User: My target is a STAS/SEC14 domain-containing protein from Pirellulaceae. The site covers its N-terminal strands and nearby loops and helices, and the binder is an antibody Fv.

Target: MSFALEFHDNGVFLVFADVVTDEQLLESDEGLYRHTYPEGLQFQLVDLSDVRDFQASHKTMRYLGEKDREFSQANGRQLIVVVAPTHGRANSIVWEVWAQDTSAEDPVLLTKIVDTHDEAFAWLKENGIEIT

Starting Fv: VH: DVQLQESGPSLVKPSQTLSLTCSVTGDDIRGFRWSWIRKFPGNRLEYMGYVLGTHLKSYNPSLKSRISITRDTSKNQYYLDLNSVTTEDTATYYCANGFIYYWGQGTLVTVSA VL: DIVLTQSPATLSVTPGNSVSLSCRASQSVLNGLHWYQQKSHESPRLLIKASSDRASGIPSRFSGSGSGTDFTLSINSVETEDFGMYFCQQGMILDFTFGGGTKLEIK

Predicted starting complex, target first:
Amino acid sequence: MSFALEFHDNGVFLVFADVVTDEQLLESDEGLYRHTYPEGLQFQLVDLSDVRDFQASHKTMRYLGEKDREFSQANGRQLIVVVAPTHGRANSIVWEVWAQDTSAEDPVLLTKIVDTHDEAFAWLKENGIEIT
Amino acid sequence: DVQLQESGPSLVKPSQTLSLTCSVTGDDIRGFRWSWIRKFPGNRLEYMGYVLGTHLKSYNPSLKSRISITRDTSKNQYYLDLNSVTTEDTATYYCANGFIYYWGQGTLVTVSA
Amino acid sequence: DIVLTQSPATLSVTPGNSVSLSCRASQSVLNGLHWYQQKSHESPRLLIKASSDRASGIPSRFSGSGSGTDFTLSINSVETEDFGMYFCQQGMILDFTFGGGTKLEIK
């Protein structure tokens, strides 16, 4: 029932583990946007690899997506990649709905759900983002 | 329940590589983060880093490039290698799960000529 | 690095009395502050996670409070098995950091 933030100069890893709740998602969102990124917030990597049970509501996921869009509209292009292993314990359908709602043809916010970290790094790189 | 147990030498000479094994029982190590922590004389604790899968590793910058954390899923084990040790690396070393809620029993490693 | 300052360094108490241990963070960690107990010759044991969530199997005499930068571990009616070291740990920002510890000892 916890999360951790791994800050980089141009982005952040949101690392979730065990049981993920609405409160943890809301707290992680507050923490990541409170931070000052030396090269700007260009990416979020949401890591669900250690998750055993994903209990987030669709209402909370929609709210967070709206905050992500508002931040990107105000501050510039952002990529959000979710590492949700296909055979893991995270609820992938909730994330698919989130991805569609959040990046609905928005030129300054792109989302992607991948199975592995290598896929996440490749997608960031092909979109011009090098983790610093 | 998950149990972790460290094993390895208790004495290492300066400039050598400190190598430790963590044996994990009660859970499969695949798909999860696994951490190393050490406790210095005088009760100072230091988070050393983690491994996730074969590809993702995150190391405390204070250890620079001296540290390597690896795993062997066929043995359900993960490993710590710390290169070029000095007497300042004398500590009790613990393995732990990714968010360090569960700790092994610890193993004292003394670095001495 | 987030520095955690624990006070007091040593706390002497008669069993049956209540105590409070302090942990202050150099910057906000929201509720991402955890408490561990370590008795002599044992590994650390998680007591409280996320500032106030008691870990499984931990007696109700242990409680945690606080958020942001100021955190407290309270032990109501200290028992003889409670003596040992207590560490706080911030688990919000990697790499994780620990306080210097508070030694709880018999008066």

How do they meet?

Model: VL pairs backbone to backbone with target Leu5, VH Phe99 lies across the target's strands, and VH Arg33 forms salt bridges with target Asp47 and Asp50. All structures and outcomes here are computed predictions, with no binding measurements behind them. Numbering is sequential along each chain, and residues not marked VH or VL are the target's.

User: What does VH Phe32His do?

Model: The phenylalanine rests against Asp50 and Arg52. The variant ranks higher and becomes the baseline. Histidine hydrogen-bonds to Asp50, and this polar pairing may suit the charged loop, even though the salt bridges to Asp50 and Arg52 disappear.

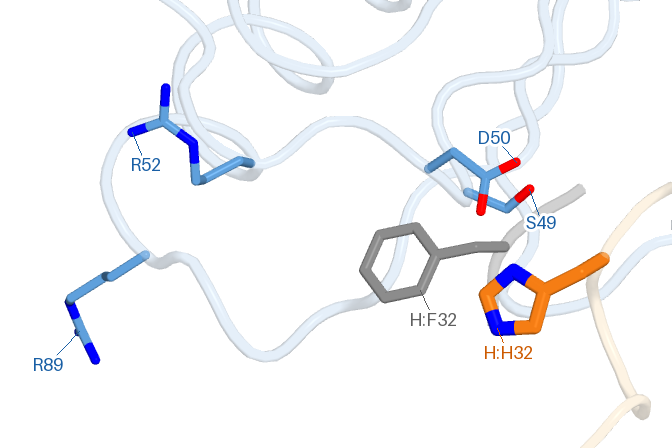
VH Phe32His near target Asp50 and Arg52, with the old side chain gray, the new one orange and target residues blue. Each close-up shows one of several predicted models, with close polar atoms joined by dashes; some don't hold up in repeat predictions, and the text doesn't count them.

User: And VH Gly31Val/Tyr50Arg with VL Ile93Tyr?

Model: The glycine grazes Ser49, Asp50 and His117, the tyrosine hydrogen-bonds to Glu6, and the isoleucine contacts Phe7. This ranks far lower. Valine's backbone bonds to Ser49, arginine pairs with Glu6 and the new tyrosine adds Leu5, but VL loses packing on Glu27 and Ala4. No single swap can be blamed from this alone.

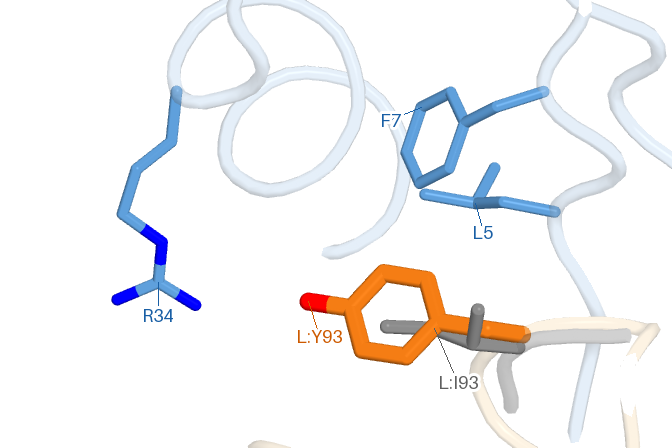
VL Ile93Tyr beside target Leu5 and Phe7.

User: What about VL Asn31Ala?

Model: The asparagine only brushes Glu27. The ranking is essentially unchanged, so the baseline stays. Alanine is equally marginal, suggesting that this side chain contributes little.

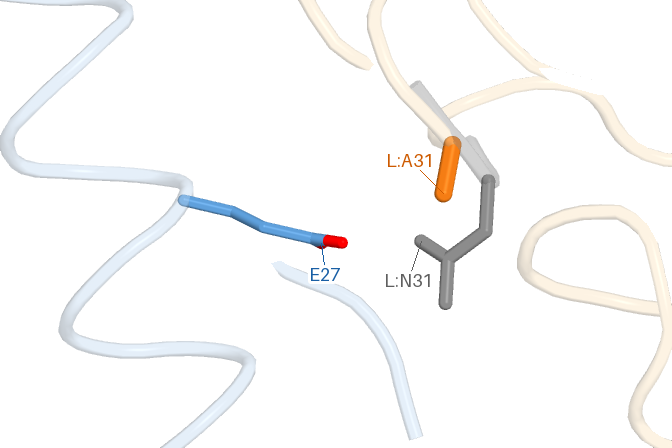
VL Asn31Ala near target Glu27.

User: How does VL Met92Tyr fare?

Model: Methionine lies against Phe3 and shares a backbone hydrogen bond with Leu5. The swap is predicted to stabilize the complex and is kept. Tyrosine retains both contacts and also packs against Leu5, probably covering this hydrophobic strand edge more fully. VH Ser58 gains a hydrogen bond to Glu6.

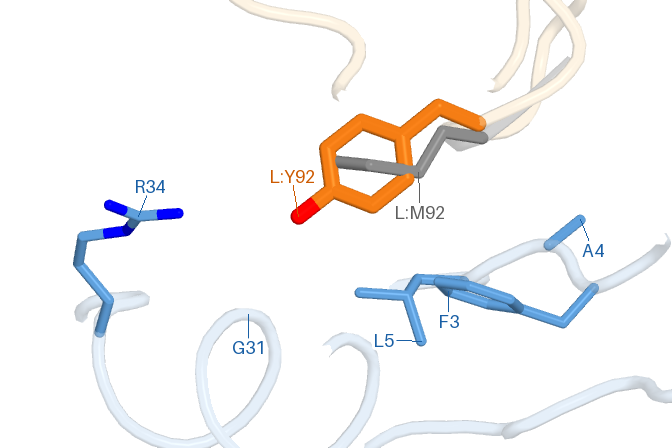
VL Met92Tyr beside target Phe3 and Leu5.

User: VH Tyr50Leu/Phe99Lys with VL Gly32Phe?

Model: The tyrosine engages Glu6, the phenylalanine covers Ala4, Val15 and Ala17, and the glycine has no consistent partner. The variant ranks far lower, with no reliable placement on the target. Burying lysine's charge on a nonpolar patch is one plausible cause.

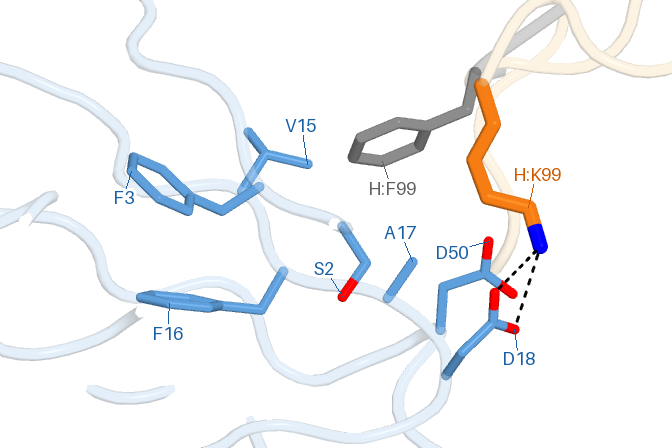
VH Phe99Lys with target Phe3, Val15 and Ala17.

User: What of VH His55Phe with VL Tyr92Phe/Leu94Glu?

Model: The histidine skims Asp118. Both VL residues pair with Leu5's backbone, with tyrosine also touching Phe3 and leucine Glu6. Strong destabilization is predicted, and the pose is uncertain. The new glutamate might repel Glu6, though its effect isn't isolated.

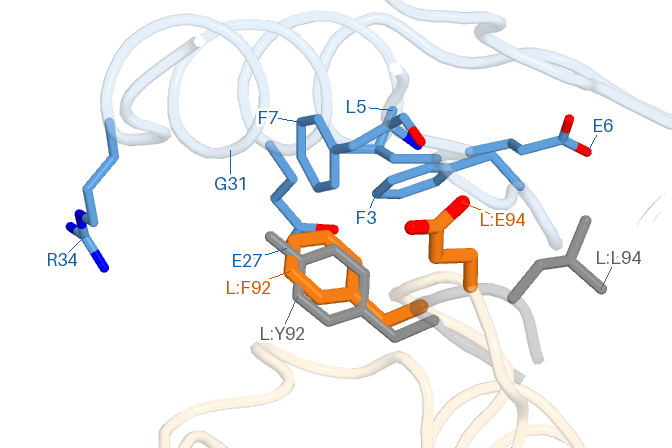
VL Tyr92Phe/Leu94Glu with target Phe3, Leu5 and Glu6.

User: And VL Gly91Phe?

Model: Glycine sits just within reach of Phe3 and Ala4. This swap ranks far lower. The ring meets Ser2, while VH Ser58 loses its bond to Glu6. There may be too little room here, so that bulk shifts the interface.

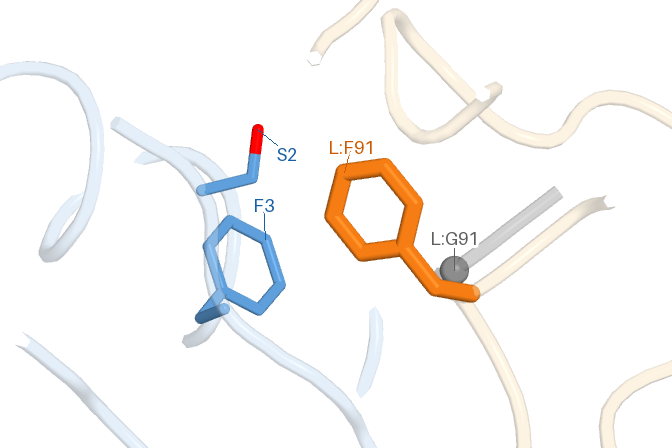
VL Gly91Phe near target Ser2 and Phe3.

User: What does VH Tyr50Arg do alone?

Model: Tyrosine both packs against Glu6 and hydrogen-bonds to it. Replacing it is predicted to destabilize the complex greatly. Arginine makes a salt bridge with Glu6, but VH Leu56 loses Phe121. Opposite charge apparently cannot replace the ring's fit.

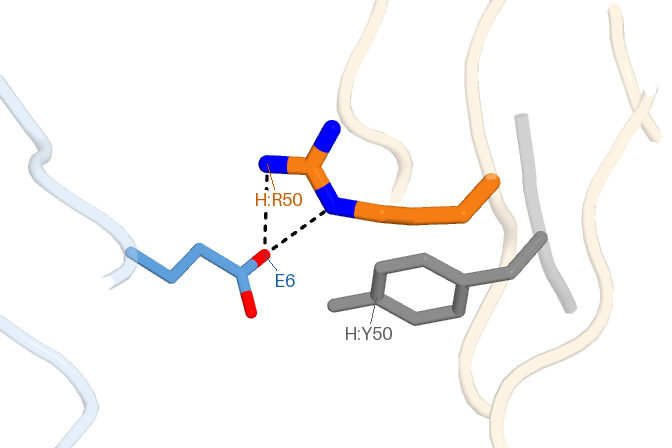
VH Tyr50Arg beside target Glu6.

User: VH Ser58Gly with VL Asn31Asp/Phe96Met?

Model: Serine bonds to Glu6, asparagine grazes Met1, and phenylalanine rests on Ala4. Together the swaps rank far lower. No trustworthy pose emerges, so losing the serine hydroxyl and the aromatic ring is only a possible explanation.

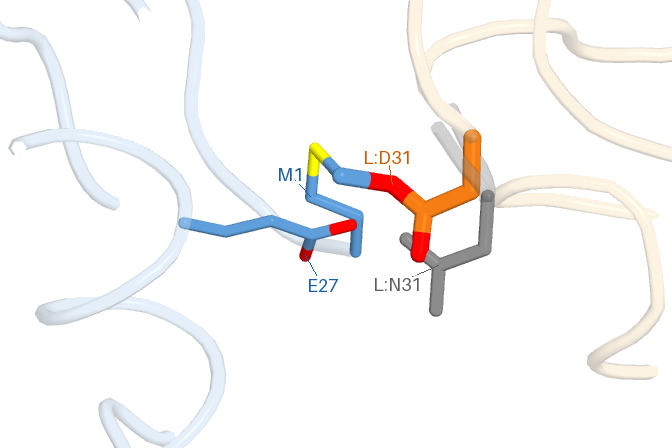
VL Asn31Asp with target Met1 and Glu27.

User: How about VL Lys49Arg?

Model: This framework lysine forms a salt bridge with Asp18. The variant ranks about level and isn't kept. Arginine scarcely reaches Asp18, so that bridge seems dispensable.

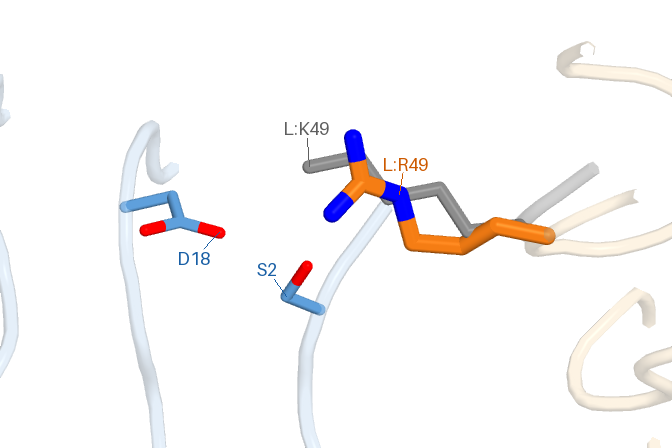
VL Lys49Arg near target Ser2 and Asp18.

User: And VL Gly32Lys/Tyr92His/Leu94Phe?

Model: Glycine lacks a steady partner, while tyrosine and leucine flank Leu5, touching Phe3 and Glu6 respectively. The ranking hardly moves, and the baseline stands. Lysine reaches Ser2 and Phe3, histidine keeps tyrosine's contacts, and phenylalanine adds Ala4 and Val15, while the Asp18 bridge goes. The backbone pairing survives, which may explain the tolerance.

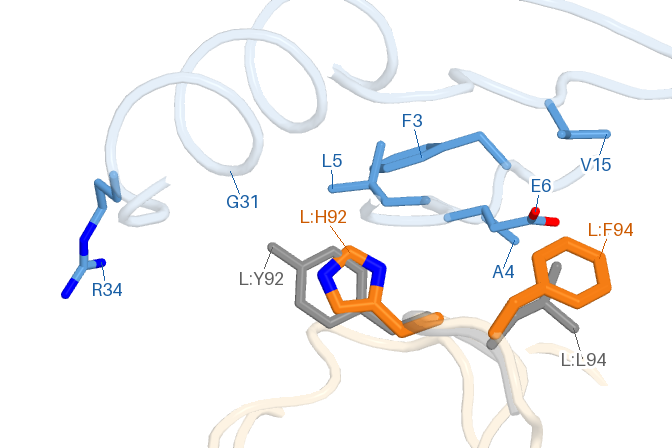
VL Tyr92His/Leu94Phe along target Phe3, Leu5, Glu6 and Val15.

User: VH His55Tyr/Leu56Ile with VL Leu30Lys?

Model: Histidine skims Asp118, the VH leucine contacts Phe13 and Phe121, and the VL leucine contacts Glu27. Predicted stability is about the same, so nothing carries forward. Tyrosine lies against Asp118 and Phe121, and isoleucine adds His117. Lysine pairs with Glu30 but approaches the positive Arg34, perhaps offsetting any gain.

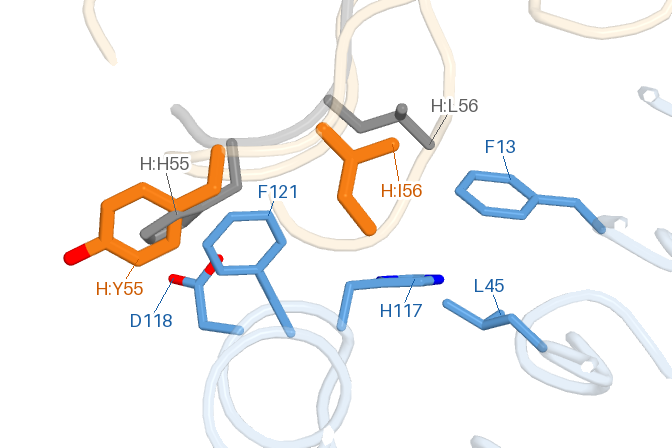
VH His55Tyr/Leu56Ile near target Phe13, His117, Asp118 and Phe121.

User: What happens with VH His32Tyr and VL Gly32Val/Ile93Leu?

Model: Histidine bonds to Asp50, glycine is unengaged, and isoleucine touches Phe7. The combination ranks lower. Tyrosine meets Asp50 and Arg52, valine meets Phe3, and leucine adds Leu5. Although VH Arg33 regains Asp50, the hydrogen bonds from VH positions 32 and 50 vanish, which may cost more.

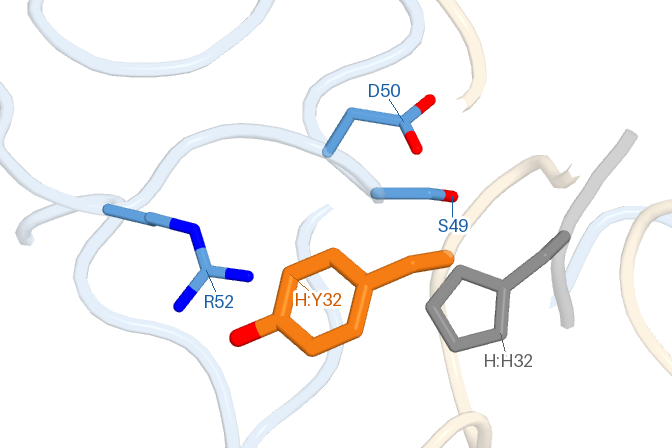
VH His32Tyr beside target Asp50 and Arg52.

User: VH Gly31Lys with VL Gly32Tyr/Ala50Ile?

Model: The VH glycine brushes Ser49 and His117, the VL glycine has no regular contact, and alanine touches Met1. These swaps are predicted to destabilize the complex. Lysine grazes Ser49, tyrosine contacts Phe3 and bonds to Glu27, and isoleucine keeps Met1. The Asp18 bridge breaks, but that was tolerated before, so the contacts leave this result unexplained.

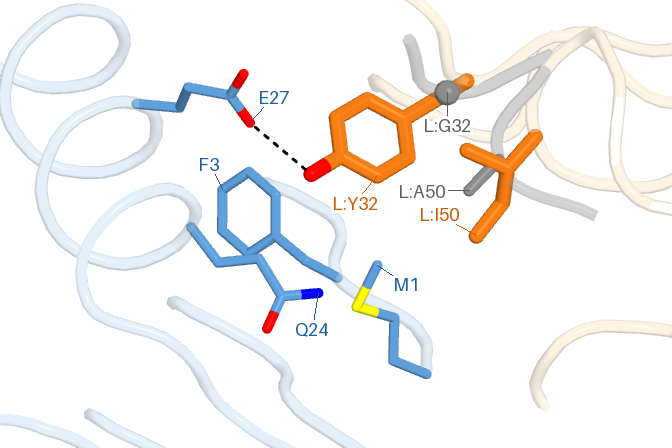
VL Gly32Tyr/Ala50Ile near target Met1, Phe3 and Glu27.

User: And VH Tyr50Lys/His55Asn with VL Leu30Lys?

Model: Tyrosine engages Glu6, histidine skims Asp118, and leucine lies on Glu27. This variant ranks far lower. The VH and VL lysines pair with Glu6 and Glu30 respectively, asparagine finds no lasting partner, and VH Ser58 releases Glu6. Losing VH Tyr50 is the likeliest cause, given the arginine result.

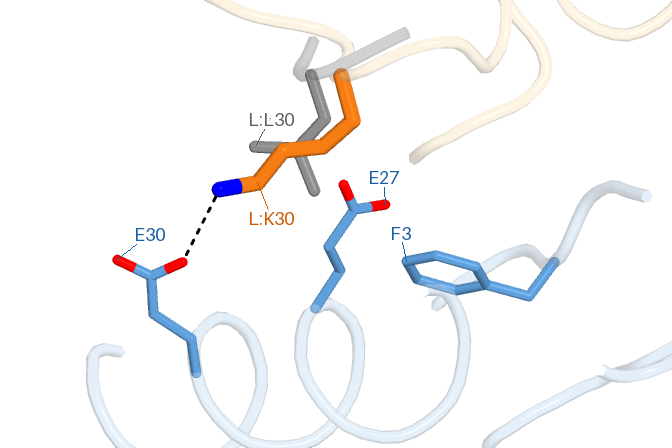
VL Leu30Lys near target Glu27 and Glu30.

User: What about VH Leu56Phe with VL Asn31Lys/Gly32Gln?

Model: Leucine contacts Phe13 and Phe121, asparagine grazes Met1, and glycine is unengaged. The variant ranks higher, and all three swaps join the baseline. Phenylalanine extends to Ile131, and glutamine packs against Phe3 and hydrogen-bonds to its backbone, while lysine has no steady partner. VH Leu52 also gains Phe121, and VH Thr54 bonds to Asp118. Fuller hydrophobic packing and the backbone bond may both help, but their shares can't be separated.

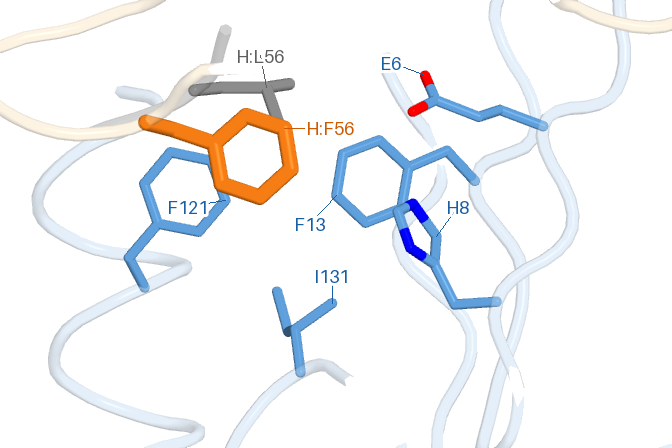
VH Leu56Phe among target Phe13, Phe121 and Ile131.

User: VH Phe99Leu with VL Tyr92Met/Phe96Leu?

Model: VH Phe99 spans Ser2, Phe3, Val15, Phe16 and Ala17, the tyrosine covers Phe3 and Leu5, and VL Phe96 touches Ala4. The result ranks lower. VH Leu99 misses Phe16, methionine keeps only the backbone bond, and VL Leu96 loses Ala4. The aliphatic side chains probably cover the strands less well than rings do.

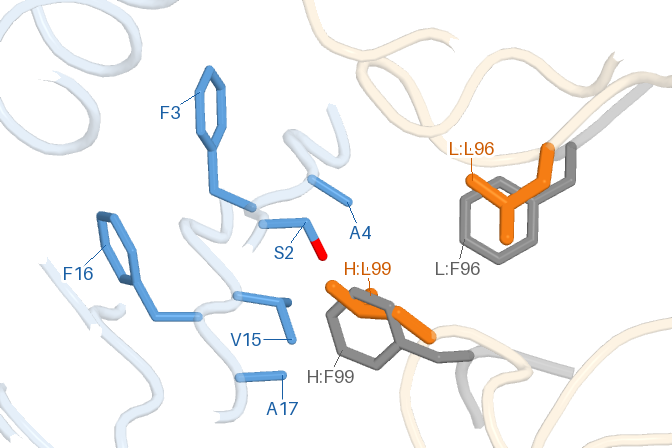
VH Phe99Leu and VL Phe96Leu with target Ala4, Val15 and Phe16.

User: Which design comes out best overall?

Model: The one carrying VH Phe32His/Leu56Phe and VL Asn31Lys/Gly32Gln/Met92Tyr. It ranks far higher than the start, and its interface is confidently predicted.

Its sequence: VH: DVQLQESGPSLVKPSQTLSLTCSVTGDDIRGHRWSWIRKFPGNRLEYMGYVLGTHFKSYNPSLKSRISITRDTSKNQYYLDLNSVTTEDTATYYCANGFIYYWGQGTLVTVSA VL: DIVLTQSPATLSVTPGNSVSLSCRASQSVLKQLHWYQQKSHESPRLLIKASSDRASGIPSRFSGSGSGTDFTLSINSVETEDFGMYFCQQGYILDFTFGGGTKLEIK

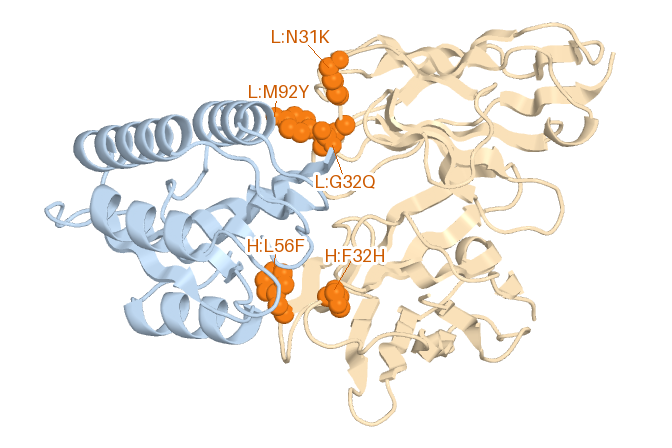
The whole final complex, with the target pale blue, the binder pale orange and side chains that differ from the start as orange spheres.

User: So what does this target want from a binder?

Model: The predictions favor backbone pairing with Leu5 through VL positions 92 and 94, surrounded by aromatic packing from VL Tyr92, VL Phe96 and VH Phe99. They favor hydrogen-bond donors at two acidic residues: VH His32 for Asp50, and VH Tyr50 with VH Ser58 for Glu6. VH Arg33 supplies a salt bridge to Asp47. VH Phe56 in the patch around Phe121 and VL Gln32 at Phe3's backbone are favored as part of a group.

They disfavor bulk at VL Gly91 and trading VH Tyr50 for a positive charge. Less certainly, they also disfavor charges at VH position 99 or VL position 94. An added salt bridge or extra contact does not by itself predict a more stable complex.